The target was an AMP-binding enzyme from Actinomycetes.

Target sequence: MIDEDGYLTITDRKADIIIRGGENIGALEVEEALLALPAVAEAAVVAAPDARLGEHAAAVLRLRPGHPAPTLDEMCAHLERAGLARQKWPEELHVVPEFPRTASGKVQKFVLRRDIAARAS

Starting minibinder: SEEKKEIVEEIKEEAVKVINEVIEFLKENYPEFSILELFEIQYGMEDFLMAVEDLAASIADEEDKEEIEDWADRMKDRVDAVRKELILLKLANQ

Here is the predicted structure of the unmutated complex.
């Protein structure tokens, strides 16, 4: 793989990006903003299939005990107050009791992505 | 053991060949597939990589299992990047 300056790169690009209609959304930026919600214990932002835009952002949350789930509108209002542009706001919101993890404890975001896609079908 | 490490590396190498073949097929044929079908092919490649990871981990010494997990993650990241690229190409050609 050769970058725009003609230098060869020997590694695949690693990015946690959702590409919505050609616009990049950094998953980490949205996740960090979601973690500021008092109810949120863990947040993952993943790509969901979109027939028109290619993909769009989906939020998956694990909540702190005793906290009600936010609605999509409440989540988006929070992201607006946090200063995130509208195209970055997730279009899906899913609440799960636990995040899937590897033996080493790493969150398996690809599992979350596929689980929510299966529910949409 | 050194024999177990060799077997694990052979398993990884064969898995990379399979993934490369699917990726090359997709790069040559992506206009034939819908956006959803490209995601579904990604799901199949991820299932394959999970099975390879499980097999490799079942053979590996305990000290090597985290490296196998990291390798499988990098392979899934590569598959994800390819799927995104092909979707961008599809949208650009509409």

All structures and binding outcomes here were computed, and none was checked by experiment.

The first variant carried Y43V, D73S and R83F. In the starting design, the initial reference, Tyr43 lay against target Arg114, while Asp73 and Arg83 formed salt bridges with target Lys106 and Glu55. Predicted affinity was far lower. The binder could not be placed reliably, so there were no new contacts to read. Losing charge pairs and an aromatic ring together may have removed too much support.

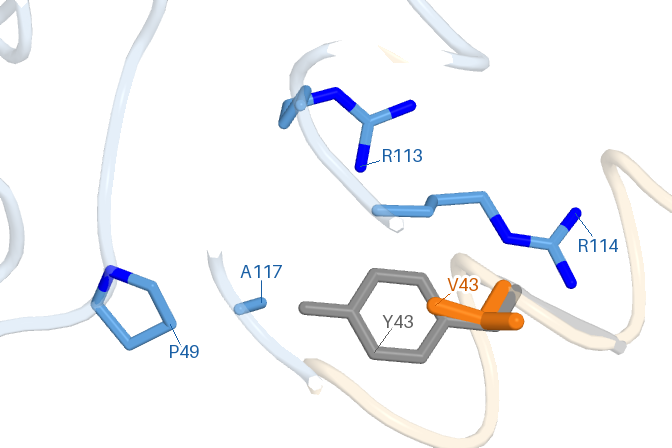
Y43V overlaid on the reference pose near target Arg113 and Arg114, with the old side chain gray, the new one orange and target residues blue. Each close-up shows one of several predicted models, with close polar atoms joined by dashes; the text follows the consensus of the predictions, so the two can differ.

Next came F39Y, K84M and L88S. Phe39, on the binder's second helix, rested on target Ala48 and Pro49. On the third helix, Lys84 and Leu88 both touched target Ile19, and the lysine also bonded to target Glu55 and the Ile17 backbone. Computed binding went down sharply. Tyr39 kept the ring's contacts and added a hydrogen bond to Glu55, but Met84 lost the lysine's polar bonds and Ser88 only grazed Ile19. Those losses probably outweighed the new bond.

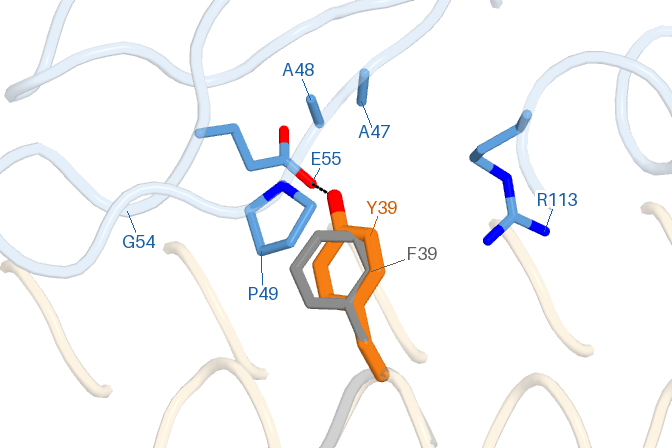
F39Y beside target Ala48, Pro49 and Glu55.

Y43M and E46L replaced the tyrosine on target Arg114 and a glutamate that touched target Phe110 and paired with Arg113 and Arg114. This variant had lower predicted affinity. Met43 still met Arg114 and Leu46 still met Phe110, but the pose moved, and binder Gln42 and Asp80 engaged Arg113 instead. Leucine cannot balance an arginine's charge, which may explain the decline.

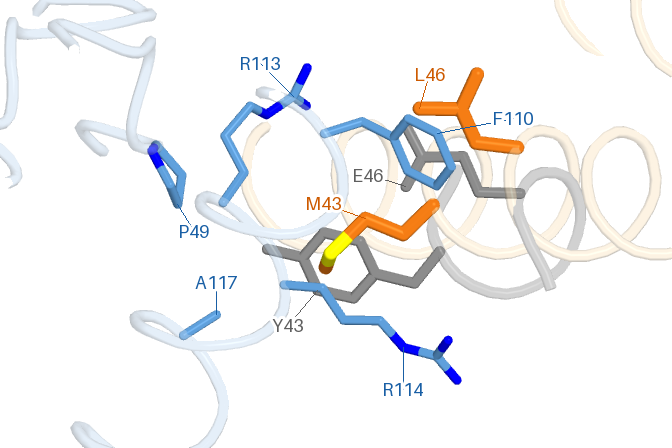
Y43M and E46L near target Phe110, Arg113 and Arg114.

E69I, R83L and L91A were tried together. Glu69 had hydrogen-bonded to target Thr102 and Ser104, Arg83 had paired with target Glu55, and Leu91 had brushed the target loop around Leu53. Computed binding fell steeply, and no dependable pose emerged. Removing polar partners at widely separated sites was a plausible cause.

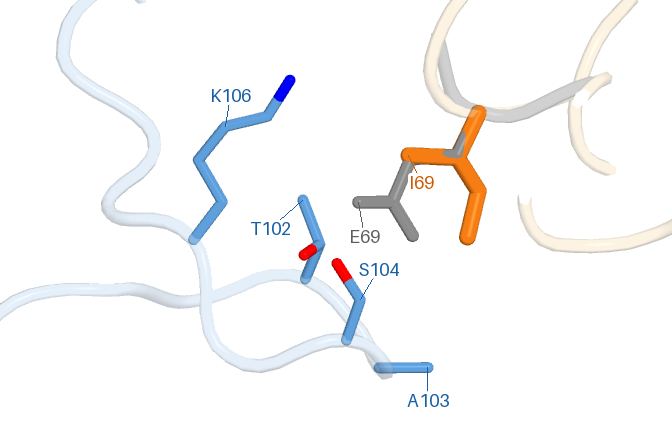
E69I overlaid on the reference pose near target Thr102 and Ser104.

L36F, F39N and I87L changed residues lying on target Pro49 (Leu36), Ala48 and Pro49 (Phe39), and Gly54 (Ile87). The result was much lower predicted affinity. In a shifted pose, Leu87 reached Gly54 and Glu55, but Phe36 found no lasting partner and Asn39 hardly met Pro49. A small polar amide was probably a poor cover for this nonpolar patch.

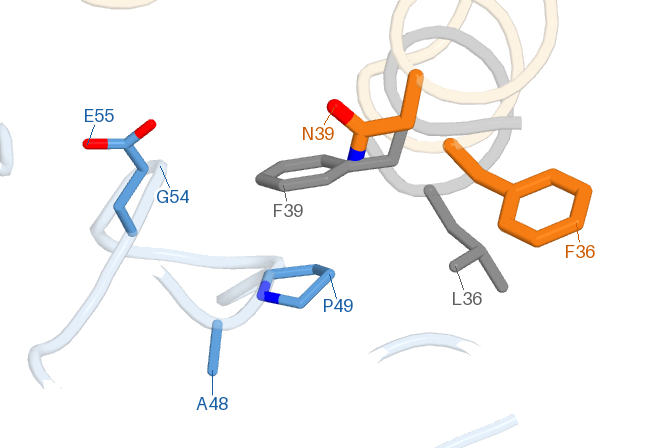
F39N and L36F near target Ala48 and Pro49.

E46K and E69D altered the glutamate paired with target Arg113 and Arg114 and the one bonded to target Thr102 and Ser104. Computed binding dropped a long way. Asp69 kept a bond to Ser104 and paired with target Lys106, whereas Lys46 retained only the contact with target Phe110. Placing a positive charge beside the arginines seemed the likelier problem.

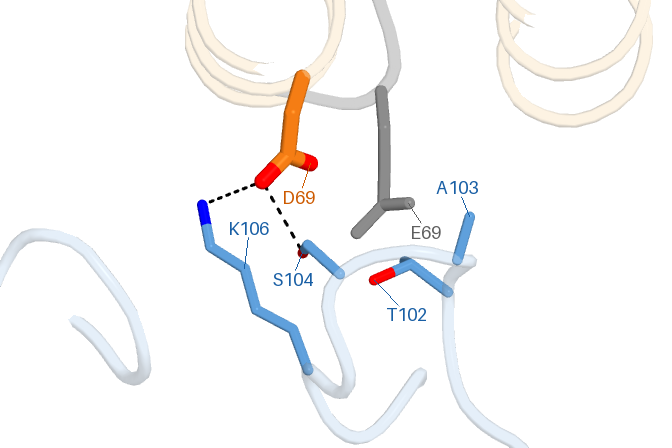
E69D beside target Thr102, Ser104 and Lys106.

Another variant combined I35V, F39V and R83M. Ile35 had sat against target Ala51 and Gly54, Phe39 against Ala48 and Pro49, and Arg83 opposite Glu55. Predicted affinity was far lower, with the binder's position left uncertain. Loss of the ring or the salt bridge could have been responsible, but the effects could not be separated.

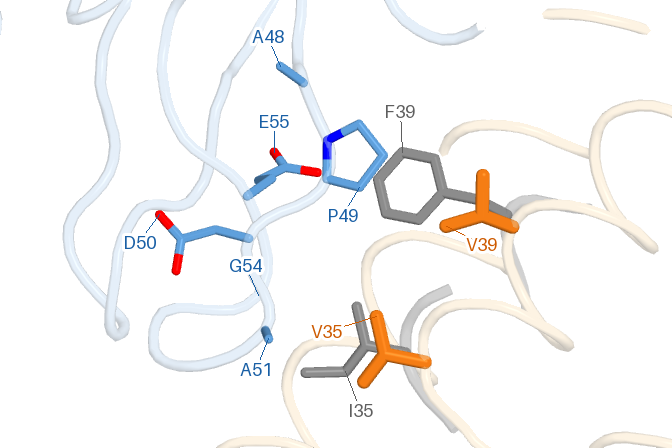
F39V and I35V overlaid on the reference pose near target Pro49, Ala51 and Gly54.

D47N and K84L neutralized the aspartate paired with target Arg114 and the lysine that engaged target Ile17, Ile19 and Glu55. Computed binding went down heavily. Asn47 still hydrogen-bonded to Arg114 and Leu84 still touched Ile19, but their salt bridges were gone, and binder Arg83 took over the bond to the Ile17 backbone. Similar reach was apparently not enough without charge.

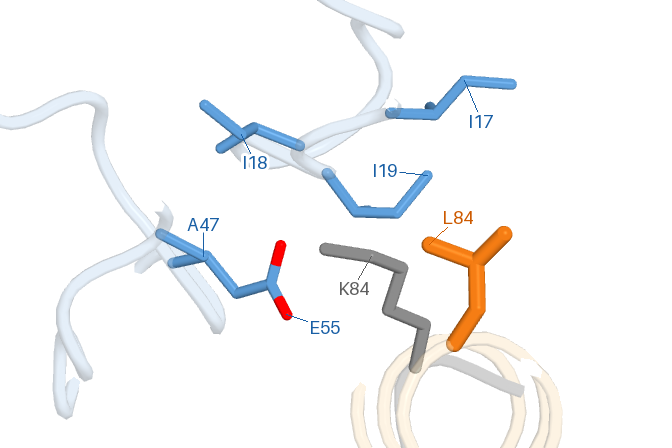
K84L near target Ile17, Ile19 and Glu55.

F39D and L88F changed the ring on target Ala48 and Pro49 and the leucine on target Ile19. Predicted affinity came out much lower, and the model settled on no trustworthy arrangement. Burying a carboxylate on a nonpolar patch near target Glu55 would be costly, though the bulkier Phe88 may also have contributed.

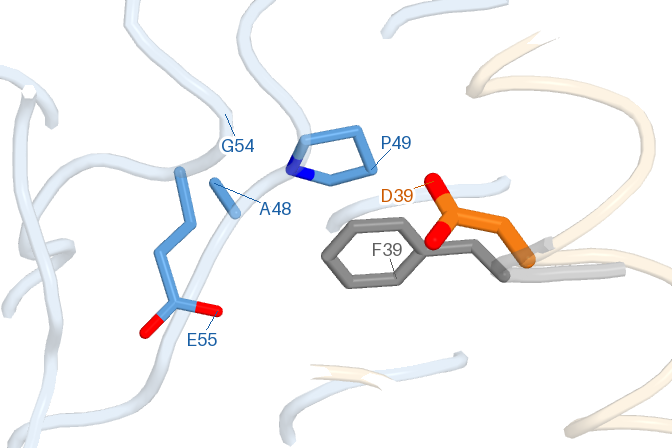
F39D overlaid on the reference pose near target Ala48, Pro49 and Glu55.

In the variant with D73N and K84R, the old residues had formed salt bridges with target Lys106 and Glu55, respectively. Computed binding went down. Asn73 merely skimmed target Thr102. Arg84 preserved the lysine's contacts with target Ile17 and Ile19 but, despite its charge, did not pair with Glu55. The lost bridges were the likely cost, suggesting that geometry mattered along with charge.

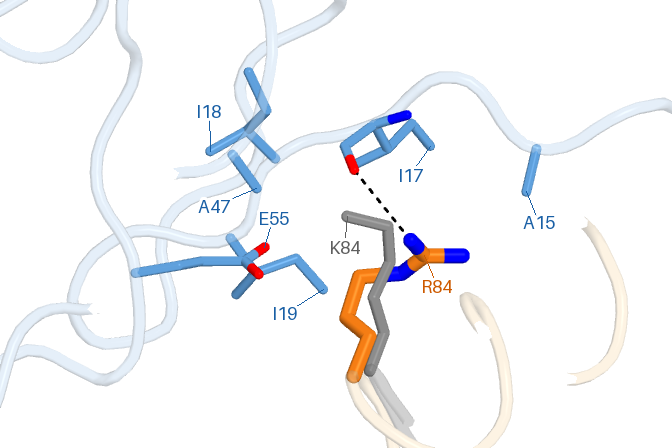
K84R near target Ile17, Ile19 and Glu55.

Q42E, Y43F and A81E followed. Gln42 had lightly touched target Arg113, Tyr43 had rested on Arg114, and Ala81 had no regular partner. Predicted affinity was essentially unchanged, so the starting design remained the reference. Glu42 paired with Arg113, Glu81 paired with target Lys14, and Phe43 spread across target Arg113, Arg114 and Ala117. The added contacts did not account for the flat result, although exposed salt bridges often barely repay the cost of displacing water.

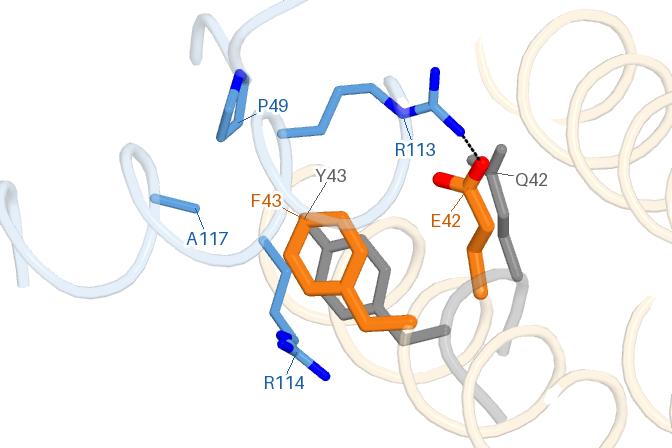
Y43F and Q42E near target Arg113, Arg114 and Ala117.

F39L and Q42F removed the ring from target Ala48 and Pro49 and placed one at the position bordering target Arg113. Computed binding declined sharply. Leu39 reached only Pro49, Phe42 made no consistent contact, and the pose shifted, separating binder Lys84 from target Glu55. Being hydrophobic was apparently insufficient at position 39, where a broad, flat side chain may have helped seat the helix.

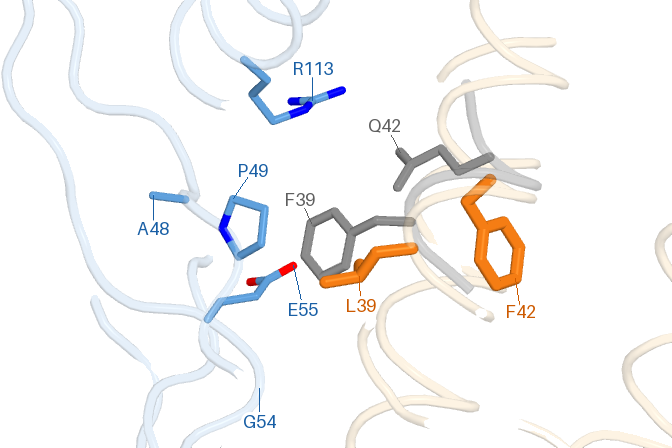
F39L and Q42F near target Ala48, Pro49 and Arg113.

F39W and K76V were then introduced, replacing the phenylalanine on target Ala48 and Pro49 and a lysine that leaned on target Phe110. Predicted affinity was higher, and this variant became the reference. Trp39 kept the old contacts, extended to target Ala47 and Arg113, and hydrogen-bonded to the Gly54 backbone. Val76 stayed on Phe110, while binder Glu69 lost its hydrogen bonds. The indole's larger face and NH donor offered a likely explanation, but removing a positive charge from a region rich in basic target residues could also have helped.

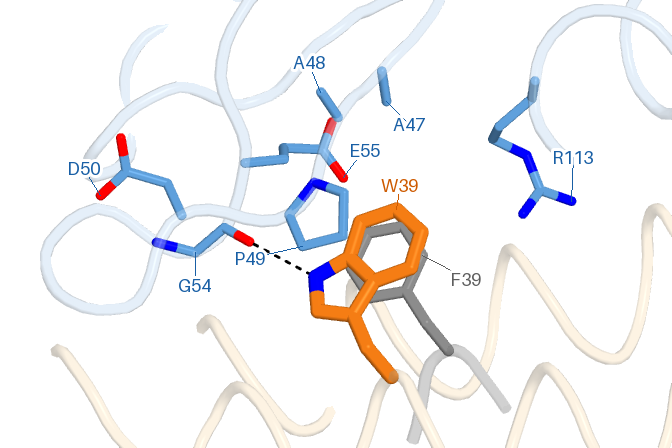
F39W among target Ala47, Ala48, Pro49, Gly54 and Arg113.

On this background, I35F and E66F replaced the isoleucine on target Ala51 and Gly54 and a glutamate at the fringe of target Ser104. Computed binding held about level, and neither was kept. Phe35 lay along target Arg52, Leu53 and Gly54, and Phe66 touched Ala103. These loop contacts may have been too exposed for extra bulk to pay off.

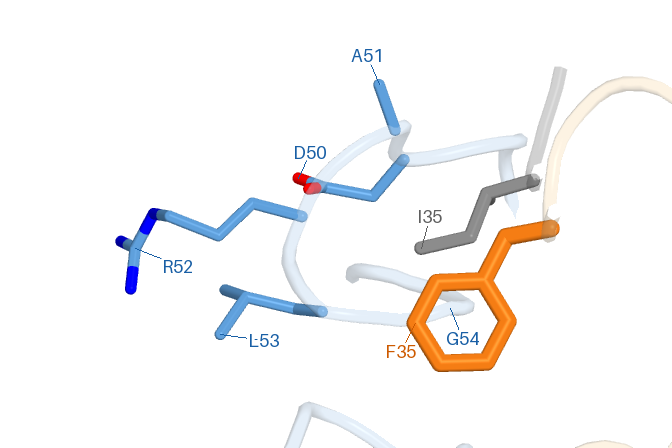
I35F beside target Arg52, Leu53 and Gly54.

Q42N and E69H changed a glutamine just within reach of target Arg113 and a glutamate that now simply rested on target Thr102. Predicted affinity was lower than for the reference. Asn42 remained marginal, His69 had no stable contact, and binder Arg83 came close to the like-charged Arg113. That repulsion, or the loss of an acid at the Thr102 loop, may have been responsible.

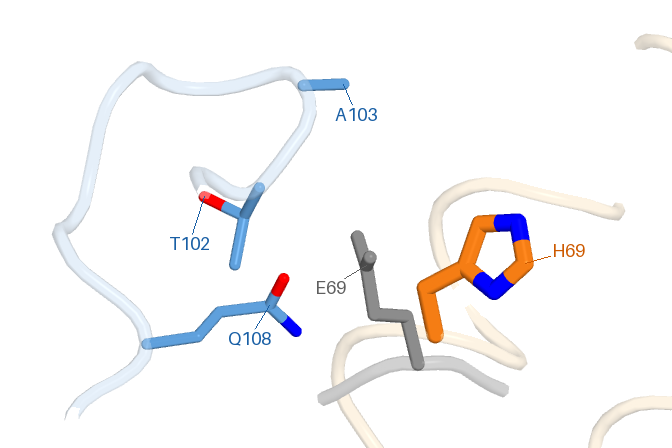
E69H near target Thr102, Ala103 and Gln108.

L36A and E46D shortened the leucine, by now on target Ala51, and the glutamate spanning target Phe110, Arg113 and Arg114. There was little change in computed binding, and the reference stood. Ala36 lost its contact, while Asp46 touched Phe110 and Arg114 and kept a salt bridge only with Arg113. Set against the leucine and lysine variants, this suggested that negative charge mattered more than length at position 46.

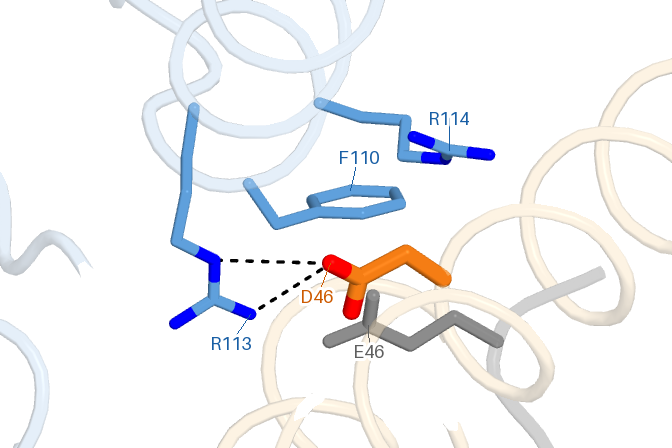
E46D beside target Phe110, Arg113 and Arg114.

I35V, A72M and L88Q came next. Ile35 had touched target Ala51 and Gly54, Leu88 had touched target Ile19, and Ala72 had made no steady contact. Computed binding went up, and all three mutations were carried into a new reference. Val35 and Gln88 kept their predecessors' partners, Met72 reached target Phe110, and binder Glu69 regained its bonds to target Thr102 and Ser104. Covering Phe110 with a flexible, nonpolar chain plausibly helped, although A72M was never tested alone. The result also made I35V an unlikely cause of the earlier drop.

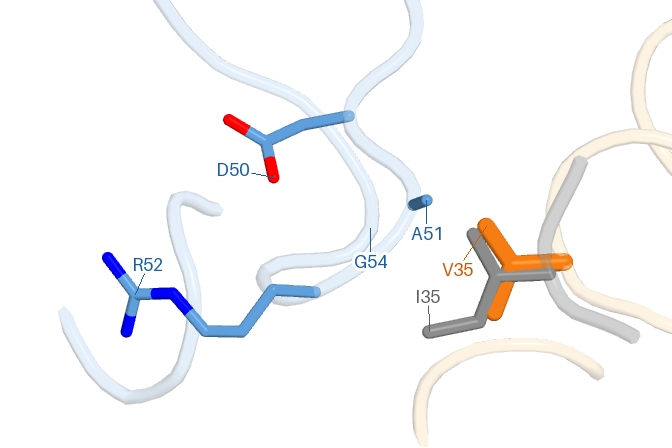
I35V beside target Ala51 and Gly54.

L36Y and M50H put polar rings in place of the leucine on target Ala51 and the methionine on target Phe110. Predicted affinity was lower. Tyr36 touched target Pro49 as well as Ala51, and His50 stayed on Phe110, but binder Tyr43 and Glu46 lost their bonds to target Arg114. Histidine may have suited Phe110 less well than methionine, or the rings may have nudged the helix.

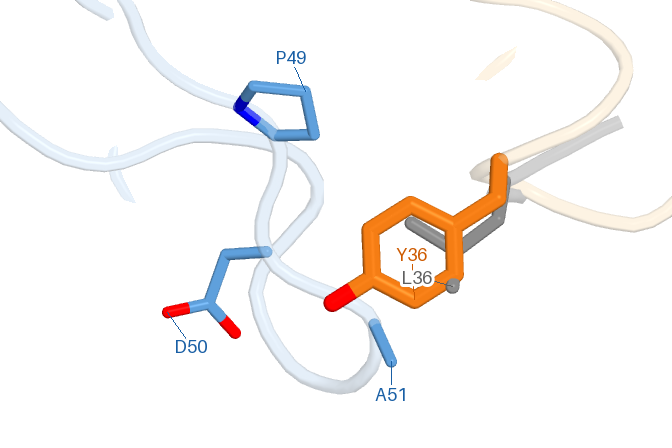
L36Y near target Pro49, Asp50 and Ala51.

E69D and V76I changed the glutamate hydrogen-bonded to target Thr102, Ser104 and the Ala103 backbone, and the valine on target Phe110. Computed binding stayed about the same, and neither was adopted. Ile76 kept the Phe110 contact, while Asp69 touched Thr102 without the hydrogen bonds. Those bonds therefore seemed dispensable, which also pointed to E46K as the main liability when it was paired with E69D.

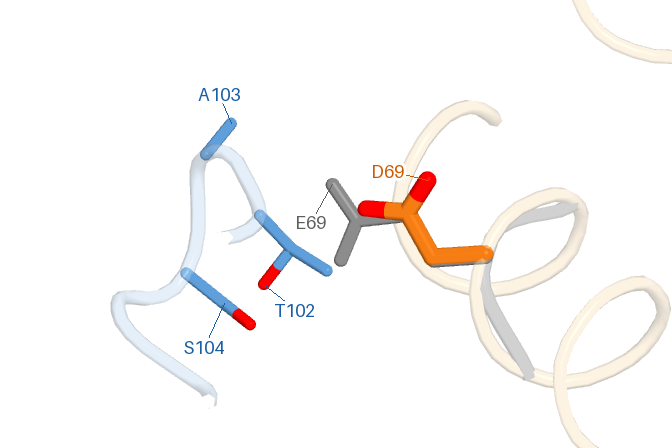
E69D near target Thr102, Ala103 and Ser104.

The best design overall carried I35V, F39W, A72M, K76V and L88Q. It had a confidently modelled interface and far higher predicted affinity than the starting design.

Final sequence: SEEKKEIVEEIKEEAVKVINEVIEFLKENYPEFSVLELWEIQYGMEDFLMAVEDLAASIADEEDKEEIEDWMDRMVDRVDAVRKELIQLKLANQ

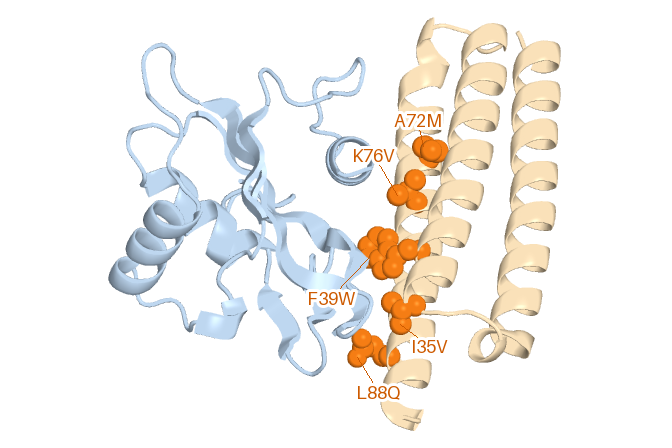
The final complex, with the target pale blue, the binder pale orange and the side chains that differ from the start shown as orange spheres.

Against this target, the predictions favored a large aromatic residue at binder position 39, with tryptophan covering target Ala47 to Pro49 and bonding to the Gly54 backbone. They also favored nonpolar side chains at binder positions 50, 72 and 76 around target Phe110. The charged framework worth keeping was an acid at 46 and Asp47 facing target Arg113 and Arg114, Asp73 facing target Lys106, and Arg83 and Lys84 facing target Glu55, with the lysine also reaching the Ile17 backbone. An aromatic ring at 43 and an acid at 69 were retained in every variant that held level or improved, whereas position 35 accepted several hydrophobic sizes and position 88 accepted leucine or glutamine.

The changes to avoid, by these predictions, were a smaller or nonaromatic residue at 39, a positive or nonpolar one at 46, and loss of the existing charge pairs. Extra salt bridges or rings at the margins brought no clear computed gain. Because mutations were always tested in groups, each of these preferences remained an inference.